Biochemist: The target is nucleoside 2-deoxyribosyltransferase: MIKSAMKIYLAIKFHDDFSNKKLIEDISNVLVSSGNKVTVMARDYEKWGETKFSPDELMKLTFKITEESDLLLVEFSEKGVGLGIEAGYAYAKGIPIIVIAKTGSDISNTMQGVAKKVIFYNNPEELGSNEVLNKK

The starting minibinder is: FEDQKDLIIFMKAAIGFFEEELEDDDADLEDIEEAFEFAEAVLDMIEEAMKKNSSVEELIPDLDDEIEELMGRIEAKIEEMKSN

Predicted structure:
Amino acid sequence: MIKSAMKIYLAIKFHDDFSNKKLIEDISNVLVSSGNKVTVMARDYEKWGETKFSPDELMKLTFKITEESDLLLVEFSEKGVGLGIEAGYAYAKGIPIIVIAKTGSDISNTMQGVAKKVIFYNNPEELGSNEVLNKK
Amino acid sequence: FEDQKDLIIFMKAAIGFFEEELEDDDADLEDIEEAFEFAEAVLDMIEEAMKKNSSVEELIPDLDDEIEELMGRIEAKIEEMKSN
Repeated sequence: MIKSAMKIYLAIKFHDDFSNKKLIEDISNVLVSSGNKVTVMARDYEKWGETKFSPDELMKLTFKITEESDLLLVEFSEKGVGLGIEAGYAYAKGIPIIVIAKTGSDISNTMQGVAKKVIFYNNPEELGSNEVLNKK
Repeated sequence: FEDQKDLIIFMKAAIGFFEEELEDDDADLEDIEEAFEFAEAVLDMIEEAMKKNSSVEELIPDLDDEIEELMGRIEAKIEEMKSN
């Protein structure tokens, strides 16, 4: 199978106590190992909390990143209006949206309505072999 | 937004997410306060789009009213939660 490289914007809530920093890095690393280029707001722009953006600044920046991406990948194990706004923008602009979430997560009706696919996982490694995430 | 259709699609999705947040029993005060901040940002985007393209205002004259009403509902929820 020939994998096609994609520019993926990984949208995921970041906790200031760093409790999910490893999860974010694990997901990003799996996607990069599959040949993709991954952007994460918390890591690449907020620098794990060193830089703070207002909601207005975040929207403008994430909208620009989304337009430049081939895929918006939303990790929706934890709901958030910010994640929803980013998904709504991607939907309006025709950028494909895939949602990933821990098995058992409750995915809102609106998010299901804008997502191309919802994928449940237990361990981030599972995402590396998922054909939907690794198709062009 | 270059196309008023894109703005309408975005707005309908955004309203859906705001409404879901208001109905979420597990949302805490910080979550609802964040929702208000995003609603303000969305309203600013709508107003800017209406200034740049009078066709947006002509075709959807009440679009900003929907977000303003939603912001009022969010603000009322914040006051209720602070009064616990």

Structural biologist: Every structure and binding outcome here comes from computation, not experiment.

Biochemist: How does A35S+D44S+D62A affect the binder's recognition of the target?

Structural biologist: Predicted recognition improves, making this the best design so far. Binder residue 35 only grazes target Val81 as either alanine or serine, and positions 44 and 62 make no lasting contact. Binder Val42 now reaches target Ile85, but the contacts don't reveal which substitution helps.

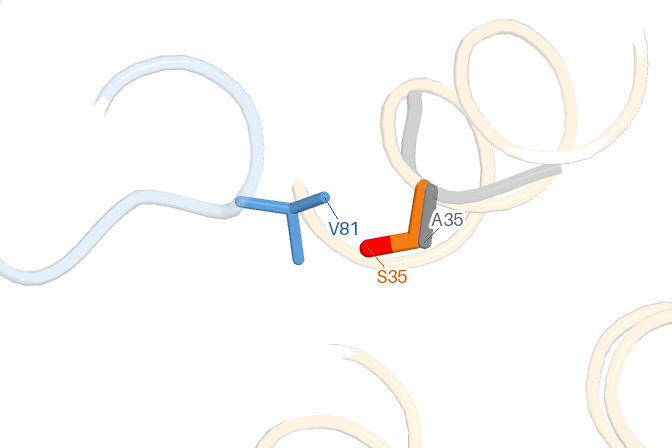
A35S beside target Val81, with the old side chain gray, the new one orange and target residues blue. The close-ups each come from a single predicted structure, whose polar contacts are dashed; some don't hold up in repeat predictions, and the text doesn't count them.

Biochemist: What would you expect from adding F1M+D6E+M45I?

Structural biologist: Expect stronger binding, probably, so all three carry forward. On the binder's first helix, the longer Glu6 keeps the salt bridge to target Lys93 and adds packing against it and Ala92. Met1 takes over the contact with target Tyr89, and Ile45, on the second helix, those with Met59 and Phe63. Extra reach at position 6 may help, but it isn't isolated.

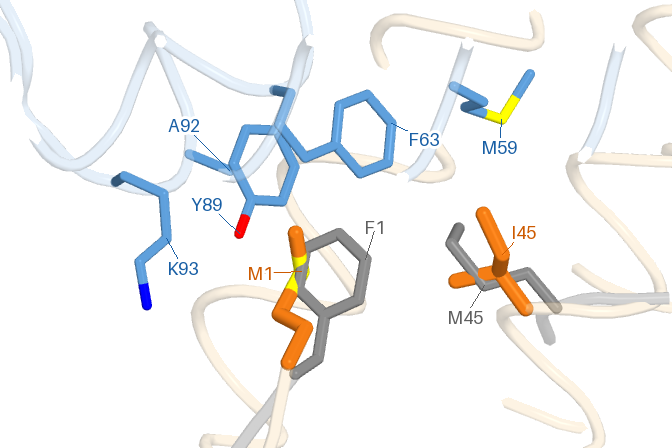
M45I and F1M with target Met59, Phe63 and Tyr89.

Biochemist: Evaluate the effect of F10Y+F18L on affinity.

Structural biologist: Predicted affinity falls sharply against the best design so far, which stands. Binder Tyr10 meets the same target residues as phenylalanine, Phe63, Ile85, Gly88 and Tyr89, but brings a hydroxyl into largely nonpolar surroundings. Binder Phe18 rested on target Val81 and Ile85, whereas leucine only brushes Val81. Either could be costly.

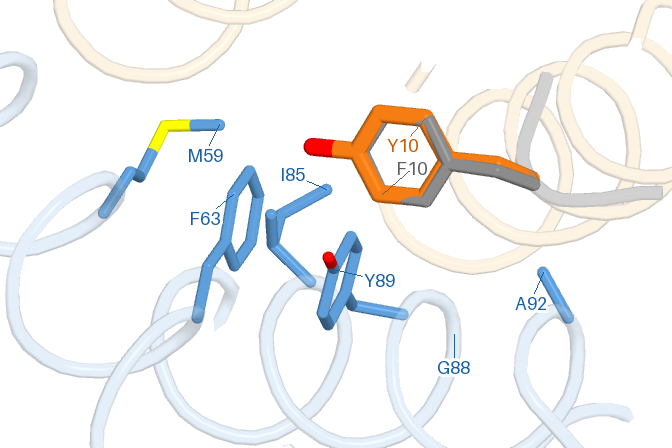
F10Y among target Phe63, Ile85, Gly88 and Tyr89.

Biochemist: Would E21Y+D24Y tighten or loosen the grip?

Structural biologist: Loosen it, by prediction, so both are dropped. Binder Tyr21 keeps target Val81 and adds Gly80, while loop residue Tyr24 lies against target Lys79, which aspartate hardly reached. Removing acids near a lysine may cost more than the rings gain. Binder Glu6 also loses target Ala92.

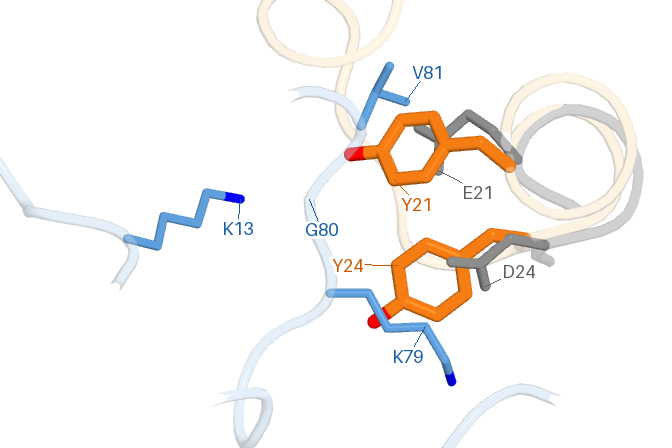
E21Y and D24Y near target Lys79, Gly80 and Val81.

Biochemist: Can you help me understand what A13L+F38D does to recognition?

Structural biologist: It improves in the prediction, and this mutant becomes the best design so far. Binder Ala13 scarcely reached the target, whereas leucine nestles against its Gly88, Tyr91 and Val114. Binder Asp38 gives up phenylalanine's contact with target Met59, keeps Val81 and hydrogen-bonds to the Gly82 backbone. A carboxylate plausibly suits that spot, since backbone amides near a helix's start often lack partners.

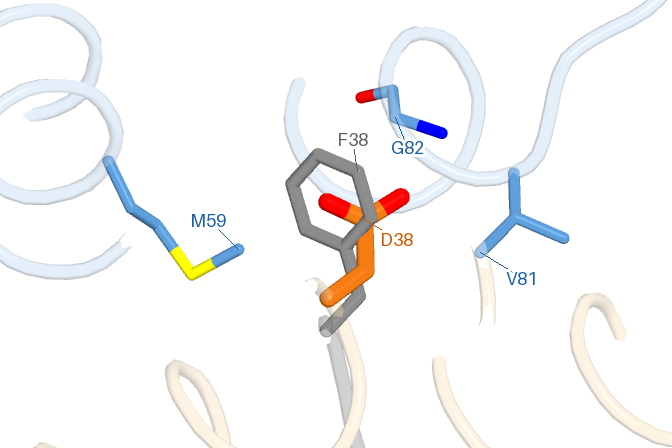
F38D with target Met59, Val81 and Gly82.

Biochemist: What should I expect if F10Y+G16A+E20V is applied to that?

Structural biologist: Expect much weaker binding, likely, so it is discarded. Binder Glu20 hydrogen-bonds to target Ser108 and to Thr110's side chain and backbone, which valine cannot do. Binder Tyr10 loses target Gly88, and Ala16, like glycine, just skims Thr110. Tyr10 appears in both large drops, though never alone.

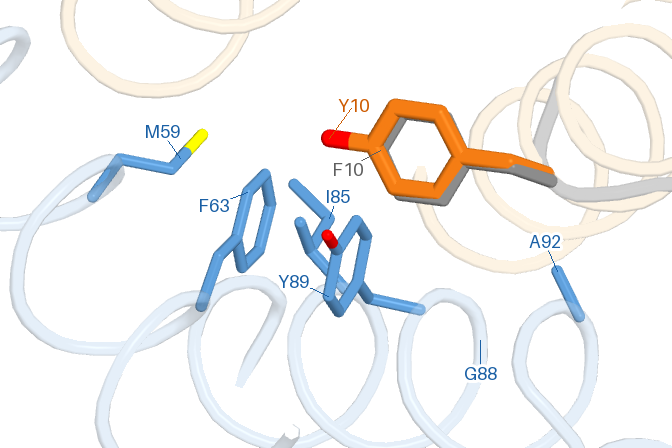
F10Y with target Phe63, Ile85, Gly88 and Tyr89.

Biochemist: How does affinity respond to L13A+S35A+P61K?

Structural biologist: There is no discernible predicted effect, and the best design so far stays. Binder Ala13 gives up leucine's packing on target Gly88, Tyr91 and Val114. Position 35 lies against target Val81 either way, and 61 is off the interface. This hints that Asp38 mattered more than Leu13 earlier, although the accompanying substitutions could mask a loss.

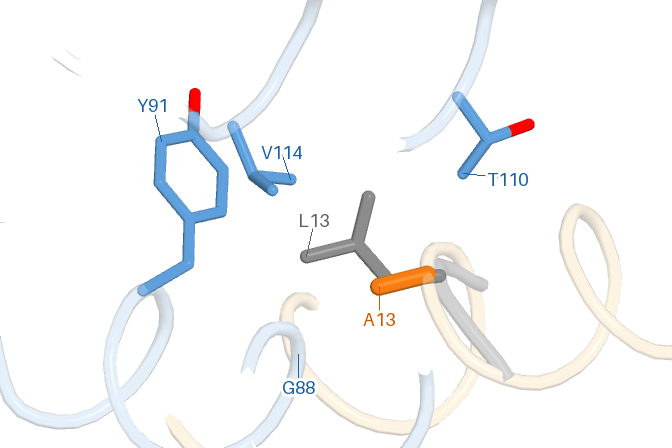
L13A near target Gly88, Tyr91, Thr110 and Val114.

Biochemist: Does F36Y+V42L make the grip tighter or looser?

Structural biologist: Looser, as modelled, and neither is kept. Binder position 36 has no stable contact with either ring. Binder Val42 touches target Met59 and Ile85, but leucine holds only Met59, and binder Asp38 shifts from target Val81 to Ile85. Valine's compact shape may fit better here.

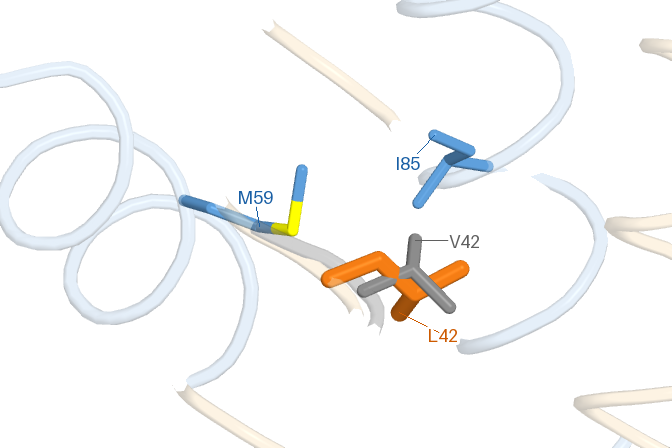
V42L beside target Met59 and Ile85.

Biochemist: I wonder how well the binder recognises the target with M1L+I45V+S55K.

Structural biologist: Predicted recognition suffers, so we keep the best design so far. There, binder Ile45 spans target Met59, Lys60 and Phe63, and the shorter valine loses Lys60, a possible cause. Binder Leu1 still meets target Tyr89, and loop position 55 stays clear of the target.

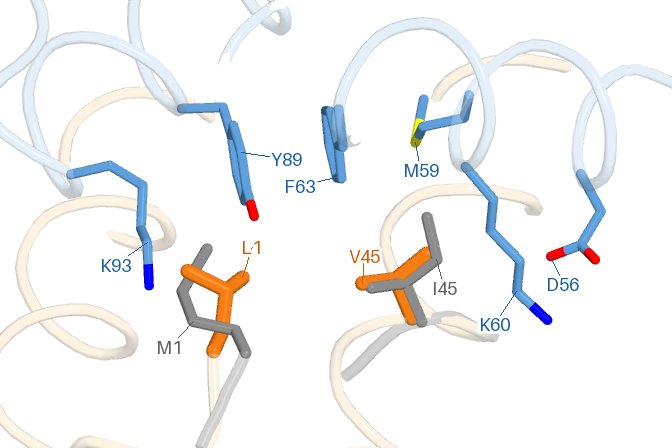
I45V and M1L with target Met59, Lys60, Phe63 and Tyr89.

Biochemist: What would you expect of D26K+V42L?

Structural biologist: Expect weaker binding, likely, so it is set aside. Binder Leu42 again misses target Ile85, and Asp38 again leaves target Val81, although Met1 picks up target Lys93. Binder loop position 26 makes no persistent contact, so suspicion falls on leucine, but the charge reversal could also matter.

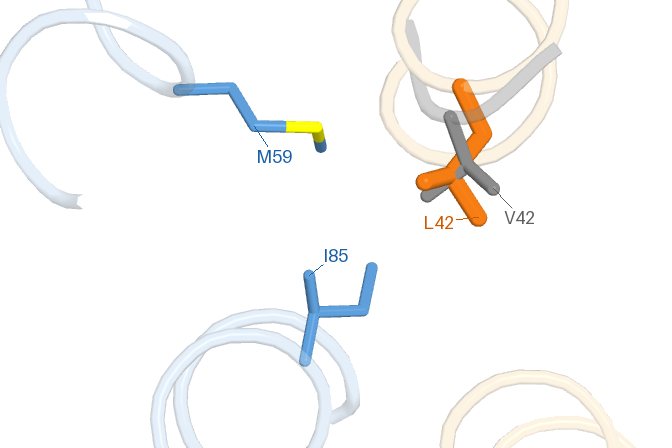
V42L with target Met59 and Ile85.

Biochemist: Assess G16L+S35M+I45Y for its effect on affinity.

Structural biologist: Computed affinity is about the same, and nothing is adopted. Binder Leu16 leans on target Thr110, which glycine only grazed, and Met35 keeps serine's contact with target Val81. Binder Tyr45 holds target Phe63 but trades Met59 and Lys60 for Tyr89. Gains and losses may cancel.

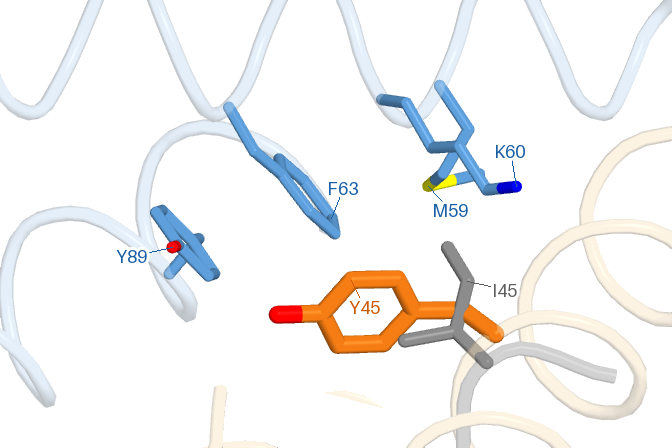
I45Y among target Met59, Lys60, Phe63 and Tyr89.

Biochemist: Would M1L+I45Q+K51R tighten the hold or loosen it?

Structural biologist: Loosen it, the prediction says, so the best design so far remains. Binder Gln45 keeps isoleucine's partners and adds a hydrogen bond to target Asp56, yet a polar amide may sit poorly against Met59 and Phe63. Binder position 51 stays out of contact. Leu1 still touches target Tyr89, but it also accompanied I45V, so it could share the blame.

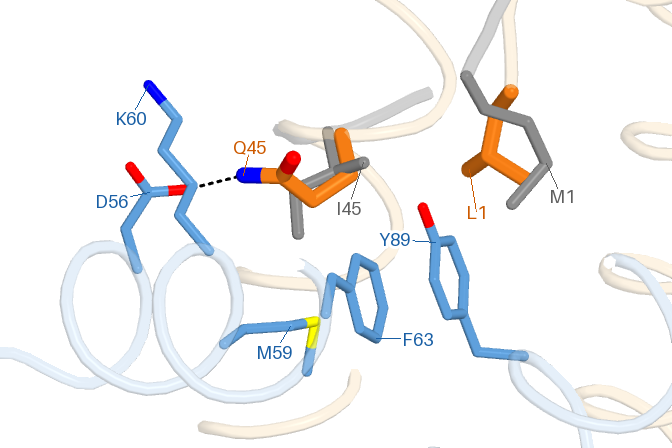
I45Q and M1L with target Asp56, Met59, Phe63 and Tyr89.

Biochemist: How does E20D+D31V+D38A change recognition?

Structural biologist: It suffers in the model, and the mutant is dropped. The shorter binder Asp20 still hydrogen-bonds to target Thr110, but no longer to Ser108. Binder Val31 forfeits the salt bridge to target Lys13, and Ala38 the bond to the Gly82 backbone. Binder Glu34 takes up Lys13 and the Gly16 backbone bonds to Thr110, apparently without making up the loss.

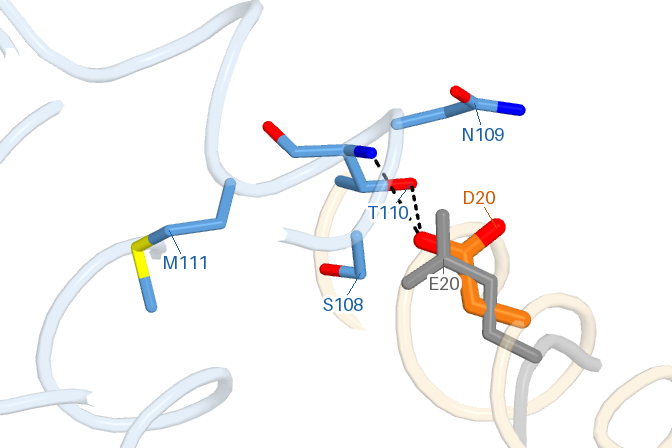
E20D near target Ser108, Asn109 and Thr110.

Biochemist: What would you anticipate with S35K+S44G+I45K?

Structural biologist: Expect far weaker binding, so none is kept. The binder can't be placed reliably, leaving the new contacts unknown. In the best design so far, binder Ser35 meets target Val81, Ser44 hydrogen-bonds to target Asp56, and Ile45 covers target Met59, Lys60 and Phe63. Lysines could put charge against nonpolar surfaces, and glycine may destabilise the helix.

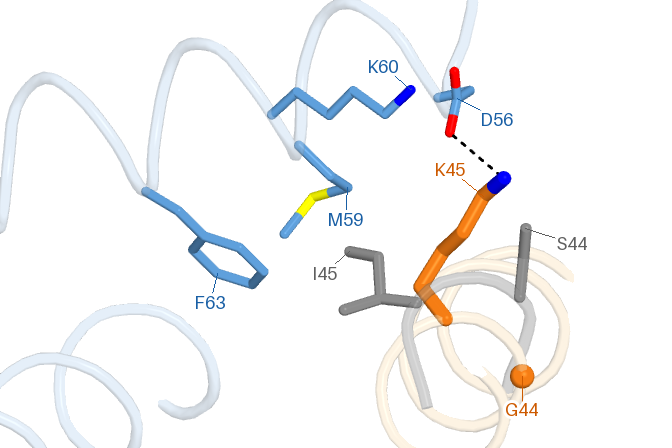
I45K and S44G with target Asp56, Met59, Lys60 and Phe63.

Biochemist: Evaluate what E34D+E37T+V42L does to affinity.

Structural biologist: No clear effect is predicted, so the best design so far stands. Binder Asp34 loses a faint contact with target Lys13, and Thr37 keeps target Pro55. Binder Leu42 again lacks target Ile85, as does Phe18 now. Any penalty from leucine is therefore small or offset here, and the contacts don't say which.

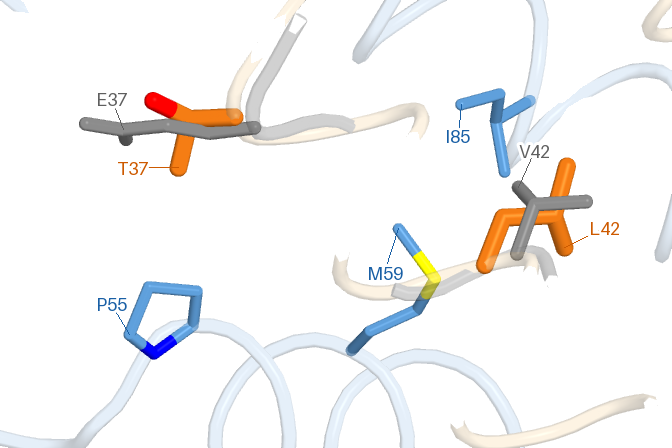
V42L and E37T with target Pro55, Met59 and Ile85.

Biochemist: Would I9V+F10W+E37Y tighten or loosen the grip?

Structural biologist: Neither, by prediction, and they aren't retained. Binder Val9 keeps target Tyr91 and Ala92, and Tyr37 keeps target Pro55. Binder Trp10 preserves phenylalanine's contacts and hydrogen-bonds to the target's Ile85 backbone. Since a larger ring fits, any trouble with tyrosine probably reflects its hydroxyl's placement more than bulk.

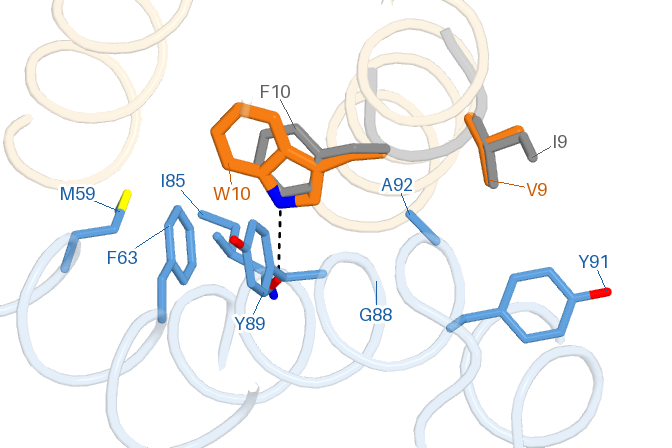
F10W and I9V with target Phe63, Ile85, Tyr89, Tyr91 and Ala92.

Biochemist: Which design is best overall?

Structural biologist: The one carrying F1M+D6E+A13L+A35S+F38D+D44S+M45I+D62A, predicted to bind far better than the start, with a confidently modelled interface.

Its sequence is: MEDQKELIIFMKLAIGFFEEELEDDDADLEDIEESFEDAEAVLSIIEEAMKKNSSVEELIPALDDEIEELMGRIEAKIEEMKSN

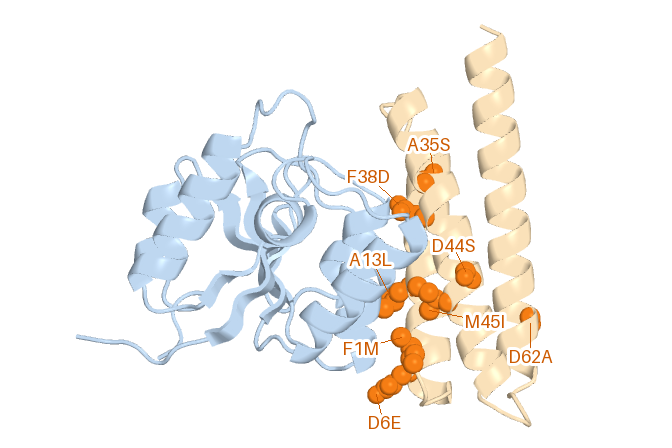
The final complex, with the target pale blue, the binder pale orange and side chains that differ from the start as orange spheres.

Biochemist: What does this target want from a binder?

Structural biologist: The predictions favor two helices covering the nonpolar surface around target Met59, Phe63, Val81, Ile85 and Tyr89. The binder's first helix supplies phenylalanines at 10, 17 and 18, with tryptophan tolerated at 10, and aliphatic side chains at 9 and 13, though Leu13 seems dispensable. Its second does best with compact Val42 and nonpolar Ile45.

Around that core, they favor well-placed polar groups on the binder: Glu20 for target Ser108 and Thr110, Asp38 for the Gly82 backbone, Ser44 for Asp56, and Glu6, Asp31 and Glu48 for target Lys93, Lys13 and Lys60, respectively.

Since substitutions came in groups, the cautions are inferences. The predictions favor avoiding tyrosine at binder position 10, leucine at 18 or 42, and shorter or strongly polar residues at 45. They also favor keeping the acids at 20, 21, 24, 31 and 38, as extra packing elsewhere does not reliably repay their loss.